The surface this nanobody covered on its target, a bacterial dihydrodiol dehydrogenase (possibly just one domain of it), ran from an acidic N-terminal stretch across arginine-rich strands to a short helical turn. All structures and binding outcomes here were predicted by a model rather than measured.

Target sequence: MSDANDGIVRVGESFGIGNEFTGVRVRKVWTRQGERLELSVPRRGYRILLDAMQLEIVAAQEPEKFSELFARKLGSEDE

Starting nanobody: EVQLVESGGGLVQAGGSLRLSCVASGITLRNKYLAWYRQPPGNERDWVATIDLAEIDYADSVKGRFTVSRDNAKNTLYLQMNSLEPEDTATYYCWDFNNKIWGQGTLVTVSS

Here is the predicted structure of the unmutated complex.
Amino acid sequence: MSDANDGIVRVGESFGIGNEFTGVRVRKVWTRQGERLELSVPRRGYRILLDAMQLEIVAAQEPEKFSELFARKLGSEDE
Amino acid sequence: EVQLVESGGGLVQAGGSLRLSCVASGITLRNKYLAWYRQPPGNERDWVATIDLAEIDYADSVKGRFTVSRDNAKNTLYLQMNSLEPEDTATYYCWDFNNKIWGQGTLVTVSS
């Protein structure tokens, strides 16, 4: 089993986006493999690094797609 | 084998202090995005603190009382807990966001 290493060599300043239910920490990071956006939700134990191609995919979505994903996660009927 | 092993828990009176350790084997903790969580009896696991390359952040309920640190030479993450209160009673877990691995936990009981 390999030790997971995201290769981060520099991090930008972080900022938060939140509401009364959740909060997300956001920052740009530089890795040996290129630039990434880091999203983390410490309260939930979530963290992801997204590259530019993945961010382009995100930007192409309609907001309703995320509402569907969120509803599915909360009340999952898909097993 | 990859493991995180917490230790240092025990019974302590309110106002007391404990230092928890999380020792890693099979992985290194240097430059990792790490966290402490706690699970009070009969409740969900709650976030306590995170540490990464640049930032250390704390839950509001523990700010000023708890301190996270990392000793890369000993491959160990620490949680110094001061001014302990009965509501700090929980099983404490360390978490590595990079490797997505939990420790097995160490129980802290704070008596009034």
């Amino acid at each position: 089993m390999s030790d997971a290493n995201d290769g981060i060599v520099r991090v930008g300043e972080s900022f938060g986006i939140g509401n009364e239910f959740t909060g997300v920490r956001v920052r740009k990071v530089w890795t040996r493999q290129g630039e990434r956006l880091e999203l983390s939700v410490p309260r939930r134990g979530y963290r992801i690094l997204l590259d530019a191609m993945q961010l382009e995919i995100v930007a192409a979505q309609e907001p309703e797609k995320f509402s569907e994903l969120f509803a599915r996660k909360l009340g999952s009927e898909d097993e | 084998e990859v493991q995180l092993v917490e230790s240092g828990g025990g019974l302590v009176q309110a106002g007391g202090s404990l230092r928890l350790s999380c020792v890693a084997s099979g992985i290194t903790l240097r430059n990792k995005y790490l966290a402490w969580y706690r699970q009070p009896p009969g409740n969900e696991r709650d976030w306590v603190a995170t540490i990464d390359l640049a930032e250390i952040d704390y839950a509001d309920s523990v700010k000023g009382r708890f301190t996270v640190s990392r000793d890369n030479a000993k491959n160990t993450l620490y949680l110094q807990m001061n001014s302990l209160e009965p509501e700090d009673t929980a099983t404490y877990y360390c978490w590595d966001f990079n490797n997505k691995i939990w420790g097995q936990g160490t129980l802290v009981t704070v008596s009034s």

Residues are numbered sequentially along each chain, not by an antibody scheme. Each candidate was made from the best design so far, called the reference, and compared with it.

The first candidate carried Lys32→Leu in the binder's CDR1, where the lysine formed a salt bridge with target Asp3. The prediction was that it might well bind less avidly, and the model could not place it reliably. Leucine cannot pair with a carboxylate, so I would infer that this particular design depended on the salt bridge.

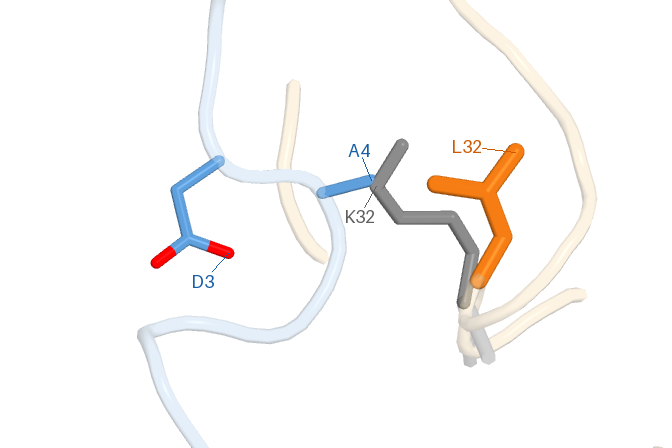
Lys32→Leu near target Asp3 and Ala4, with the old side chain gray, the new one orange and target residues blue. Only one of the repeated predictions is pictured each time, with dashes for its possible hydrogen bonds; some don't hold up in repeat predictions, and the text doesn't count them.

Next came Thr28→Ile, also in CDR1. The threonine hydrogen-bonded to target Asp3 through both its backbone and its side chain. Computationally, this candidate bound unfavorably compared with the reference, and no dependable pose emerged. Replacing a hydroxyl with a larger hydrocarbon group probably made a poor neighbor for the aspartate.

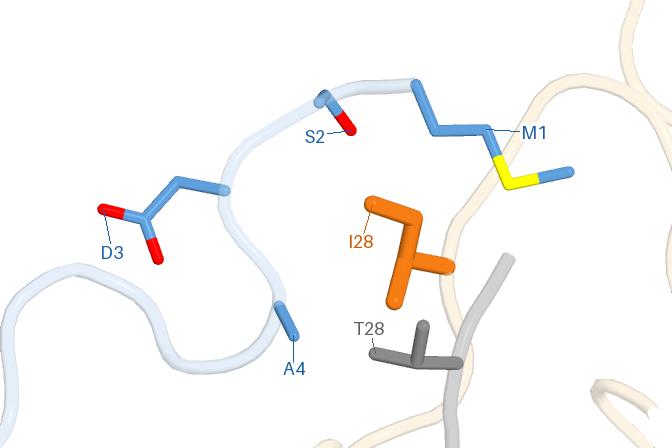
Thr28→Ile beside target Met1, Ser2, Asp3 and Ala4.

Thr28→Ser altered the same partner of target Asp3. Given this change, the model expected essentially unaltered binding, and the threonine stayed. Serine kept only the backbone hydrogen bond, which suggested that the side-chain bond was dispensable provided the residue remained small and polar.

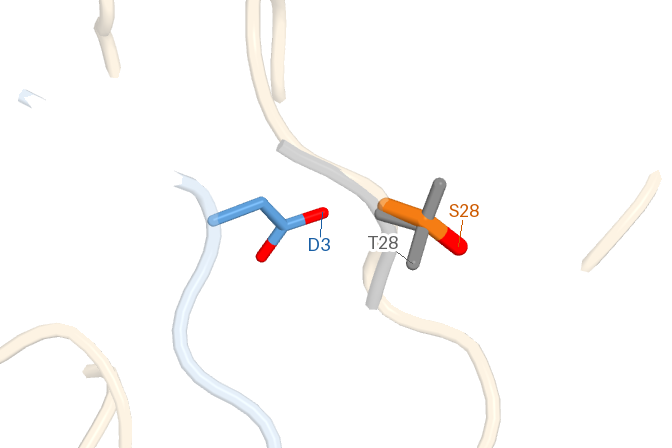
Thr28→Ser beside target Asp3.

In CDR3, Asn99→Phe replaced a residue that hydrogen-bonded to target Asp3 and to the backbone of Ala4, while also resting against Ala4. This candidate underperformed the reference in predicted binding, and its position on the target was uncertain. A phenyl ring has no way to reproduce the amide's hydrogen bonds, which may explain the loss.

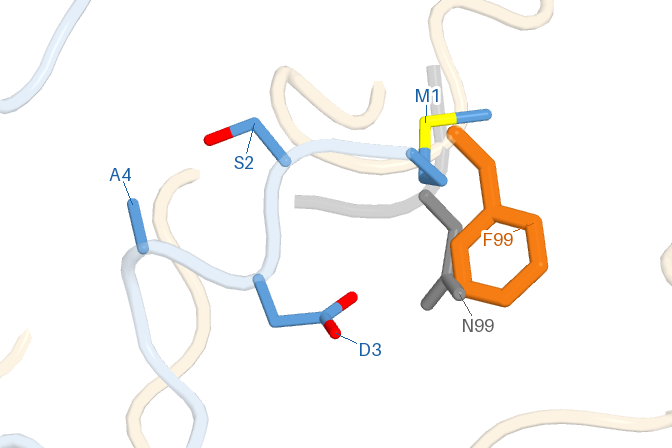
Asn99→Phe with target residues Met1 through Ala4.

One position earlier, Asn98→Tyr changed the binder's hydrogen-bond partner for target Asp6. One would expect this variant to bind more weakly than the reference, according to the model, which found no convincing arrangement for it. Tyrosine can donate a hydrogen bond too, but its hydroxyl sits much farther out, and the site may have needed a shorter side chain.

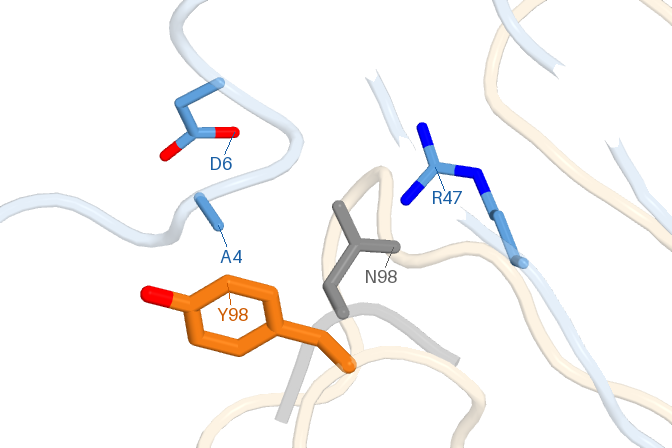
Asn98→Tyr near target Ala4, Asp6 and Arg47.

Asn99→Arg returned to the asparagine that held target Asp3 and Ala4. With this change, the reference remained the better predicted binder, and the candidate could not be positioned with confidence. A positive charge near an aspartate looks reasonable, but together with the phenylalanine result, this suggested that a compact amide fitted the target backbone better than a large side chain did.

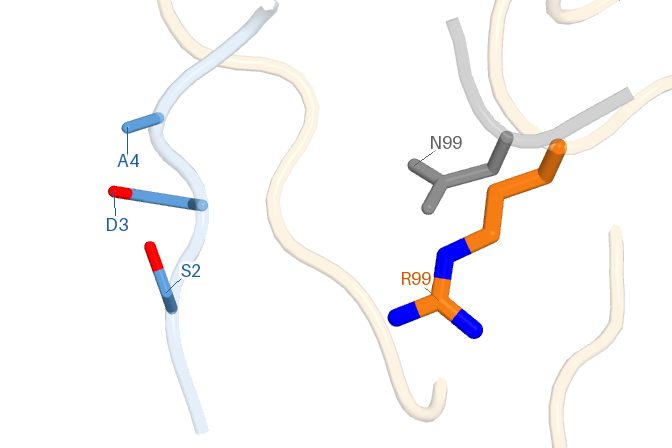
Asn99→Arg near target Ser2, Asp3 and Ala4.

Thr50→Tyr, in CDR2, replaced a threonine lying against target Pro42 in the helical turn. By the model's account, the binder might well hold the target more avidly, and this candidate became the reference. Tyrosine kept the Pro42 contact and reached target Arg25, both leaning on it and hydrogen-bonding to it. Aromatic rings sit well against proline and arginine, so the extra surface probably helped.

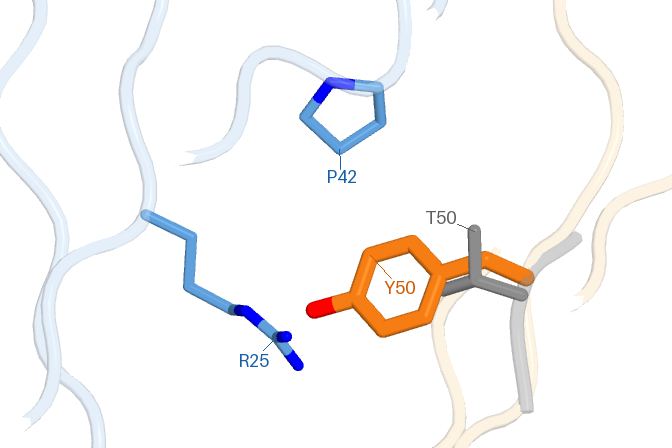
Thr50→Tyr with target Arg25 and Pro42.

Tyr33→Val changed a CDR1 residue that lay against target Arg25, Ser40 and Arg47 and hydrogen-bonded to Ser40. In the computation it compared very unfavorably with the reference, and no trustworthy complex was obtained. Valine has neither the reach nor the hydroxyl of tyrosine, so it likely left a gap in the middle of the interface.

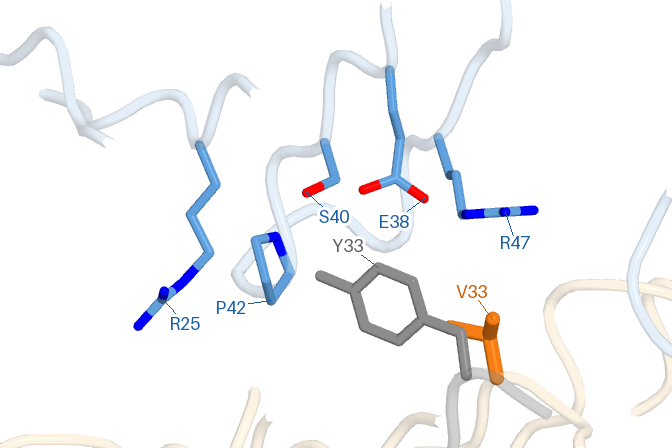
Tyr33→Val among target Arg25, Glu38, Ser40, Pro42 and Arg47.

The next candidate combined Lys32→His with Tyr50→Thr, replacing the lysine paired with target Asp3 and the tyrosine touching target Arg25 and Pro42. The model expected diminished binding. His32 settled against target Ala4 and Asn5, while Thr50 only grazed Pro42. The binder's Ile27, Thr28 and Asn99 also lost contacts with Asp3. Undoing the helpful tyrosine could account for the decline, so the histidine's own effect was unclear.

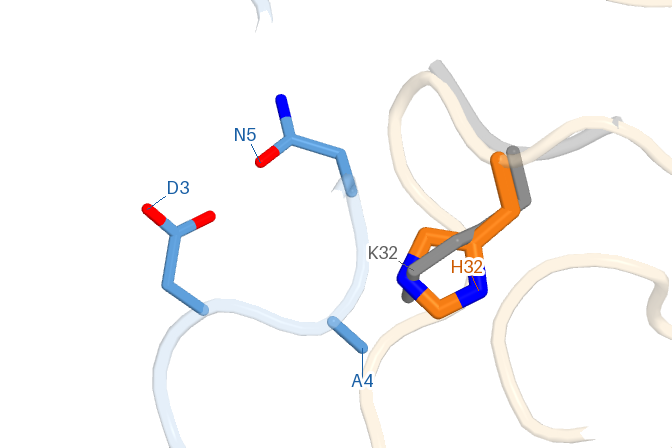
Lys32→His near target Asp3, Ala4 and Asn5.

Thr28→His and Phe97→Met were also made together. In the reference, Thr28 gave a backbone hydrogen bond to target Asp3, and Phe97 in CDR3 covered target Gly45, Tyr46 and Arg47. This candidate fell far short of the reference in predicted binding and had no reliable pose. Histidine may have been too bulky, or flexible methionine may have covered the strand less well than a flat ring, but the two effects could not be separated.

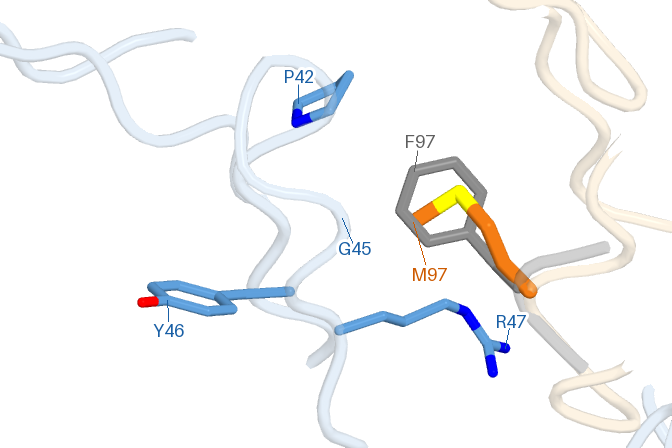
Phe97→Met with target Pro42, Gly45, Tyr46 and Arg47.

Lys32→Arg exchanged one basic residue for another at the salt bridge with target Asp3. This variant was expected to bind far more weakly than the reference, and the model settled on no clear placement. Keeping the charge was evidently not enough. The broad guanidinium group may have fitted poorly, though there were no contacts to confirm that.

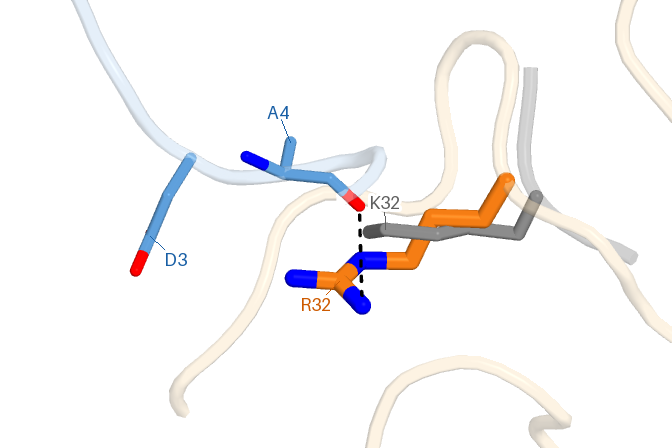
Lys32→Arg near target Asp3 and Ala4.

Asp52→Glu lengthened a CDR2 residue that formed salt bridges with target Arg25 and Arg27 but also sat close to the like-charged target Glu38. Here the reference was by far the better predicted binder, and the candidate's pose was unresolved. The extra methylene may have moved the carboxylate away from the arginines or nearer to Glu38.

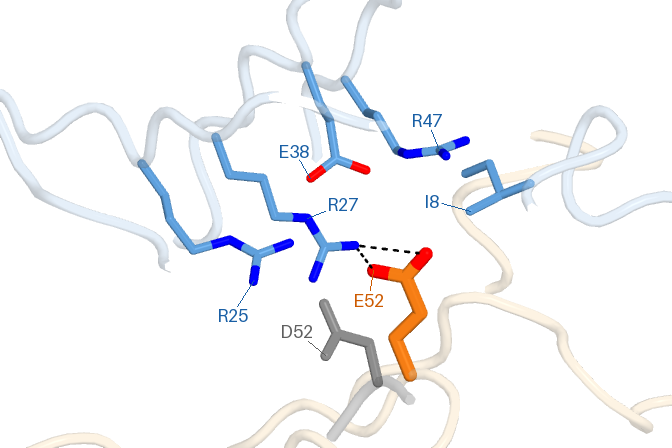
Asp52→Glu among target Ile8, Arg25, Arg27, Glu38 and Arg47.

Thr28→Ile was then tried with Tyr50 in place, where the threonine's contact was its backbone hydrogen bond to target Asp3. The model suggested much less avid binding and again gave no dependable complex. Isoleucine has the same backbone, so the likely trouble was its bulky, nonpolar side chain disturbing the loop's approach to the aspartate.

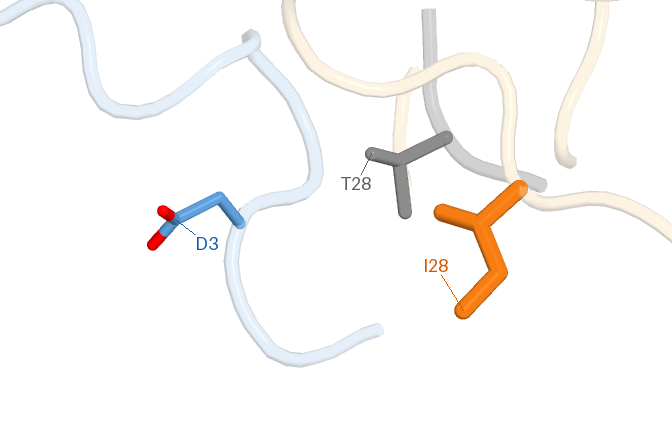
Thr28→Ile beside target Asp3.

Asp52→Tyr and Leu53→Trp came as a pair in CDR2. The aspartate lay among target Arg25, Arg27 and Glu38, and the leucine touched target Val11. Computationally, the pair bound favorably compared with the reference, and both changes were carried forward. Tyr52 lay against target Val11, Arg27 and Glu38 and hydrogen-bonded to Glu38, while Trp53 spread over target Val9, Arg10 and Val11.

Elsewhere on the binder, Thr28 regained a hydrogen bond to target Asp3 and Tyr33 reached target Glu38, while Tyr33, Tyr50 and Glu55 lost interactions with target Arg25. Wider coverage of the strands and relief of the repulsion from Glu38 plausibly outweighed the lost salt bridges, though neither change could be credited alone.

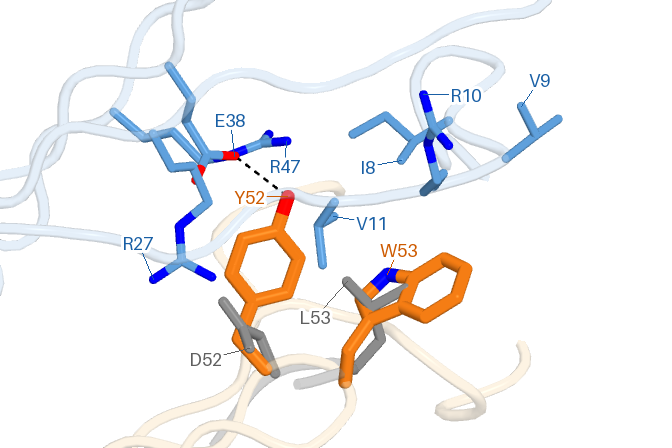
Asp52→Tyr and Leu53→Trp with target Ile8 through Val11, Arg27, Glu38 and Arg47.

Trp95→Asn replaced a CDR3 residue that only brushed target Gly45. The model expected much the same binding, and the tryptophan was retained. Asn95 had no consistent contact with the target, although the binder's Tyr52 gained a hydrogen bond to target Arg47 and its Asn98 met target Asn5. The large ring apparently contributed little in this design, or those gains made up for it.

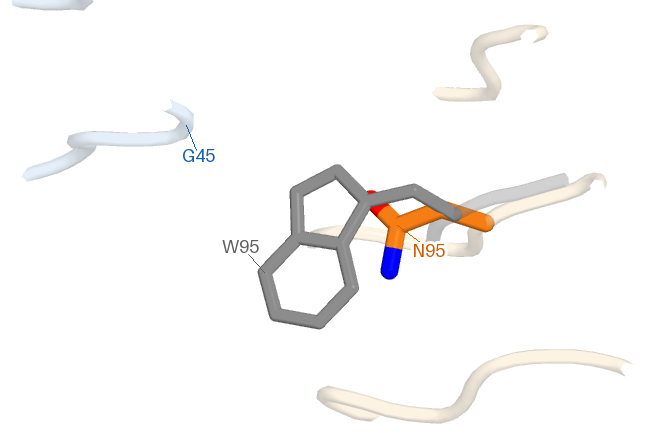
Trp95→Asn near target Gly45.

Glu55→Leu changed a CDR2 residue that hydrogen-bonded to target Ser14 and by now formed a salt bridge with target Arg27. This candidate badly underperformed the reference in predicted binding and could not be placed reliably. Leucine can make neither interaction, and with Asp52 gone, the glutamate may have been especially important as a counter-charge for Arg27.

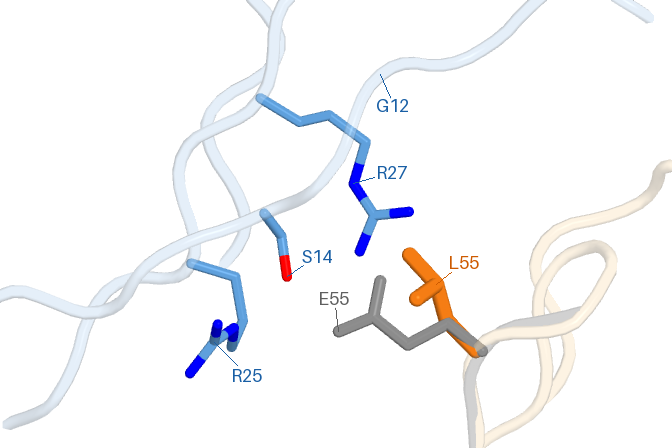
Glu55→Leu, laid onto the earlier design's pose, near target Gly12, Ser14, Arg25 and Arg27.

Lys32→Leu was tried again, now with Tyr50, Tyr52 and Trp53 present. The lysine paired with target Asp3 and also touched target Asn5. This time the variant was expected to bind more tightly, and it became the reference. Leu32 kept the Asn5 contact, and the binder's Ile27 and Thr28 let go of Asp3. Meanwhile its Trp95 and Lys100 gained hydrogen bonds to the target backbone at Gly45 and Arg47, respectively.

The same change had been unfavorable in the starting design. My reading is that the remodelled CDR2 made the hold on Asp3 expendable, and releasing it let CDR3 settle along the target's strand.

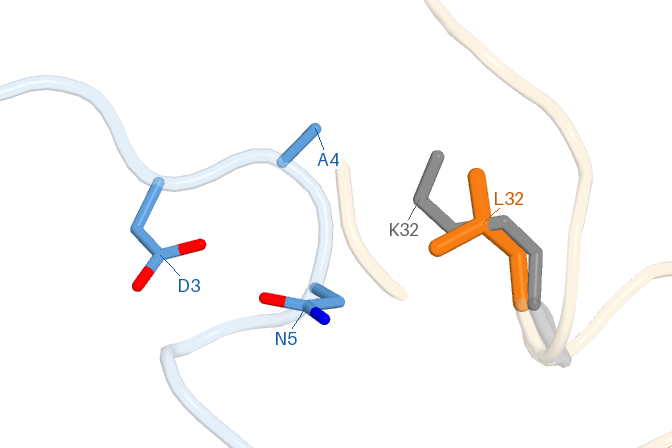
Lys32→Leu near target Asp3, Ala4 and Asn5.

Asn98→Arg replaced the CDR3 asparagine that hydrogen-bonded to target Asp6. With this change, the reference was predicted to remain much the better binder. Arg98 did form a salt bridge with Asp6 and lay against it and target Ala4, and the binder's Leu32, Trp53 and Trp95 picked up contacts too. However, its Asn99 lost hold of Ala4, and its Lys100 lost the bond to the target's Arg47 backbone. As with tyrosine here, the longer side chain probably displaced the loop, costing more than the salt bridge returned.

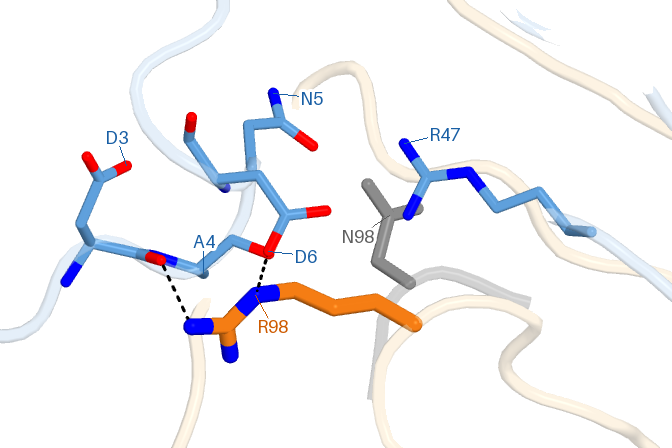
Asn98→Arg with target Asp3 through Asp6 and Arg47.

The best design overall carried Lys32→Leu, Thr50→Tyr, Asp52→Tyr and Leu53→Trp. It was predicted to bind far better than the starting nanobody, with moderate confidence in the modelled interface.

Final sequence: EVQLVESGGGLVQAGGSLRLSCVASGITLRNLYLAWYRQPPGNERDWVAYIYWAEIDYADSVKGRFTVSRDNAKNTLYLQMNSLEPEDTATYYCWDFNNKIWGQGTLVTVSS

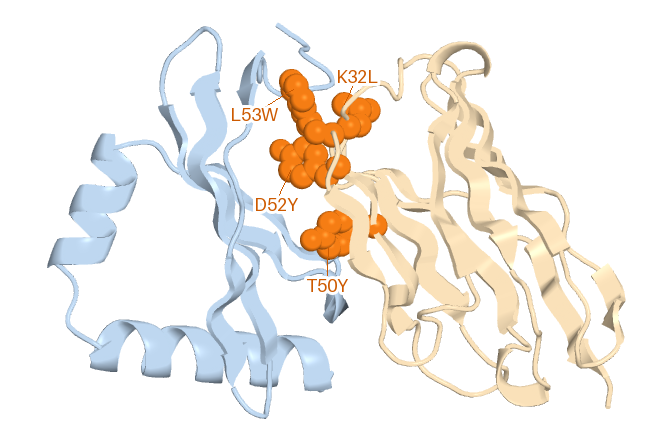
The whole final complex, with the target pale blue, the binder pale orange and the side chains that differ from the start shown as orange spheres.

On this target, the predictions favored aromatic side chains over the strands and helical turn. The binder's Tyr33 covered target Glu38, Ser40 and Arg47, its Tyr50 met Pro42, and its Tyr52 and Trp53, tested only together, spanned Val9 to Val11, Arg27 and Glu38. Binder Phe97 lay along target Gly45 to Arg47, and framework Tyr37 and Trp47 held the turn around Pro42, though none of these was changed alone.

The favored polar partners were an acid at binder position 55 for target Ser14 and Arg27, and compact asparagines at 98 and 99 for target Asp6 and Ala4. Hydrogen bonds from CDR3 to the target backbone at Gly45 and Arg47 accompanied the last gain. While the binder held target Asp3, the predictions preferred lysine at 32 and a small polar residue at 28, and leucine at 32 was favored only after CDR2 had gained its aromatics.

The predictions argued against shrinking Tyr33, removing the acid at 55, placing isoleucine at 28 or enlarging the residues at 98 and 99. They also warned against choosing by charge alone, since arginine at 32, 98 or 99 and glutamate at 52 all lowered predicted binding despite an opposite charge nearby on the target.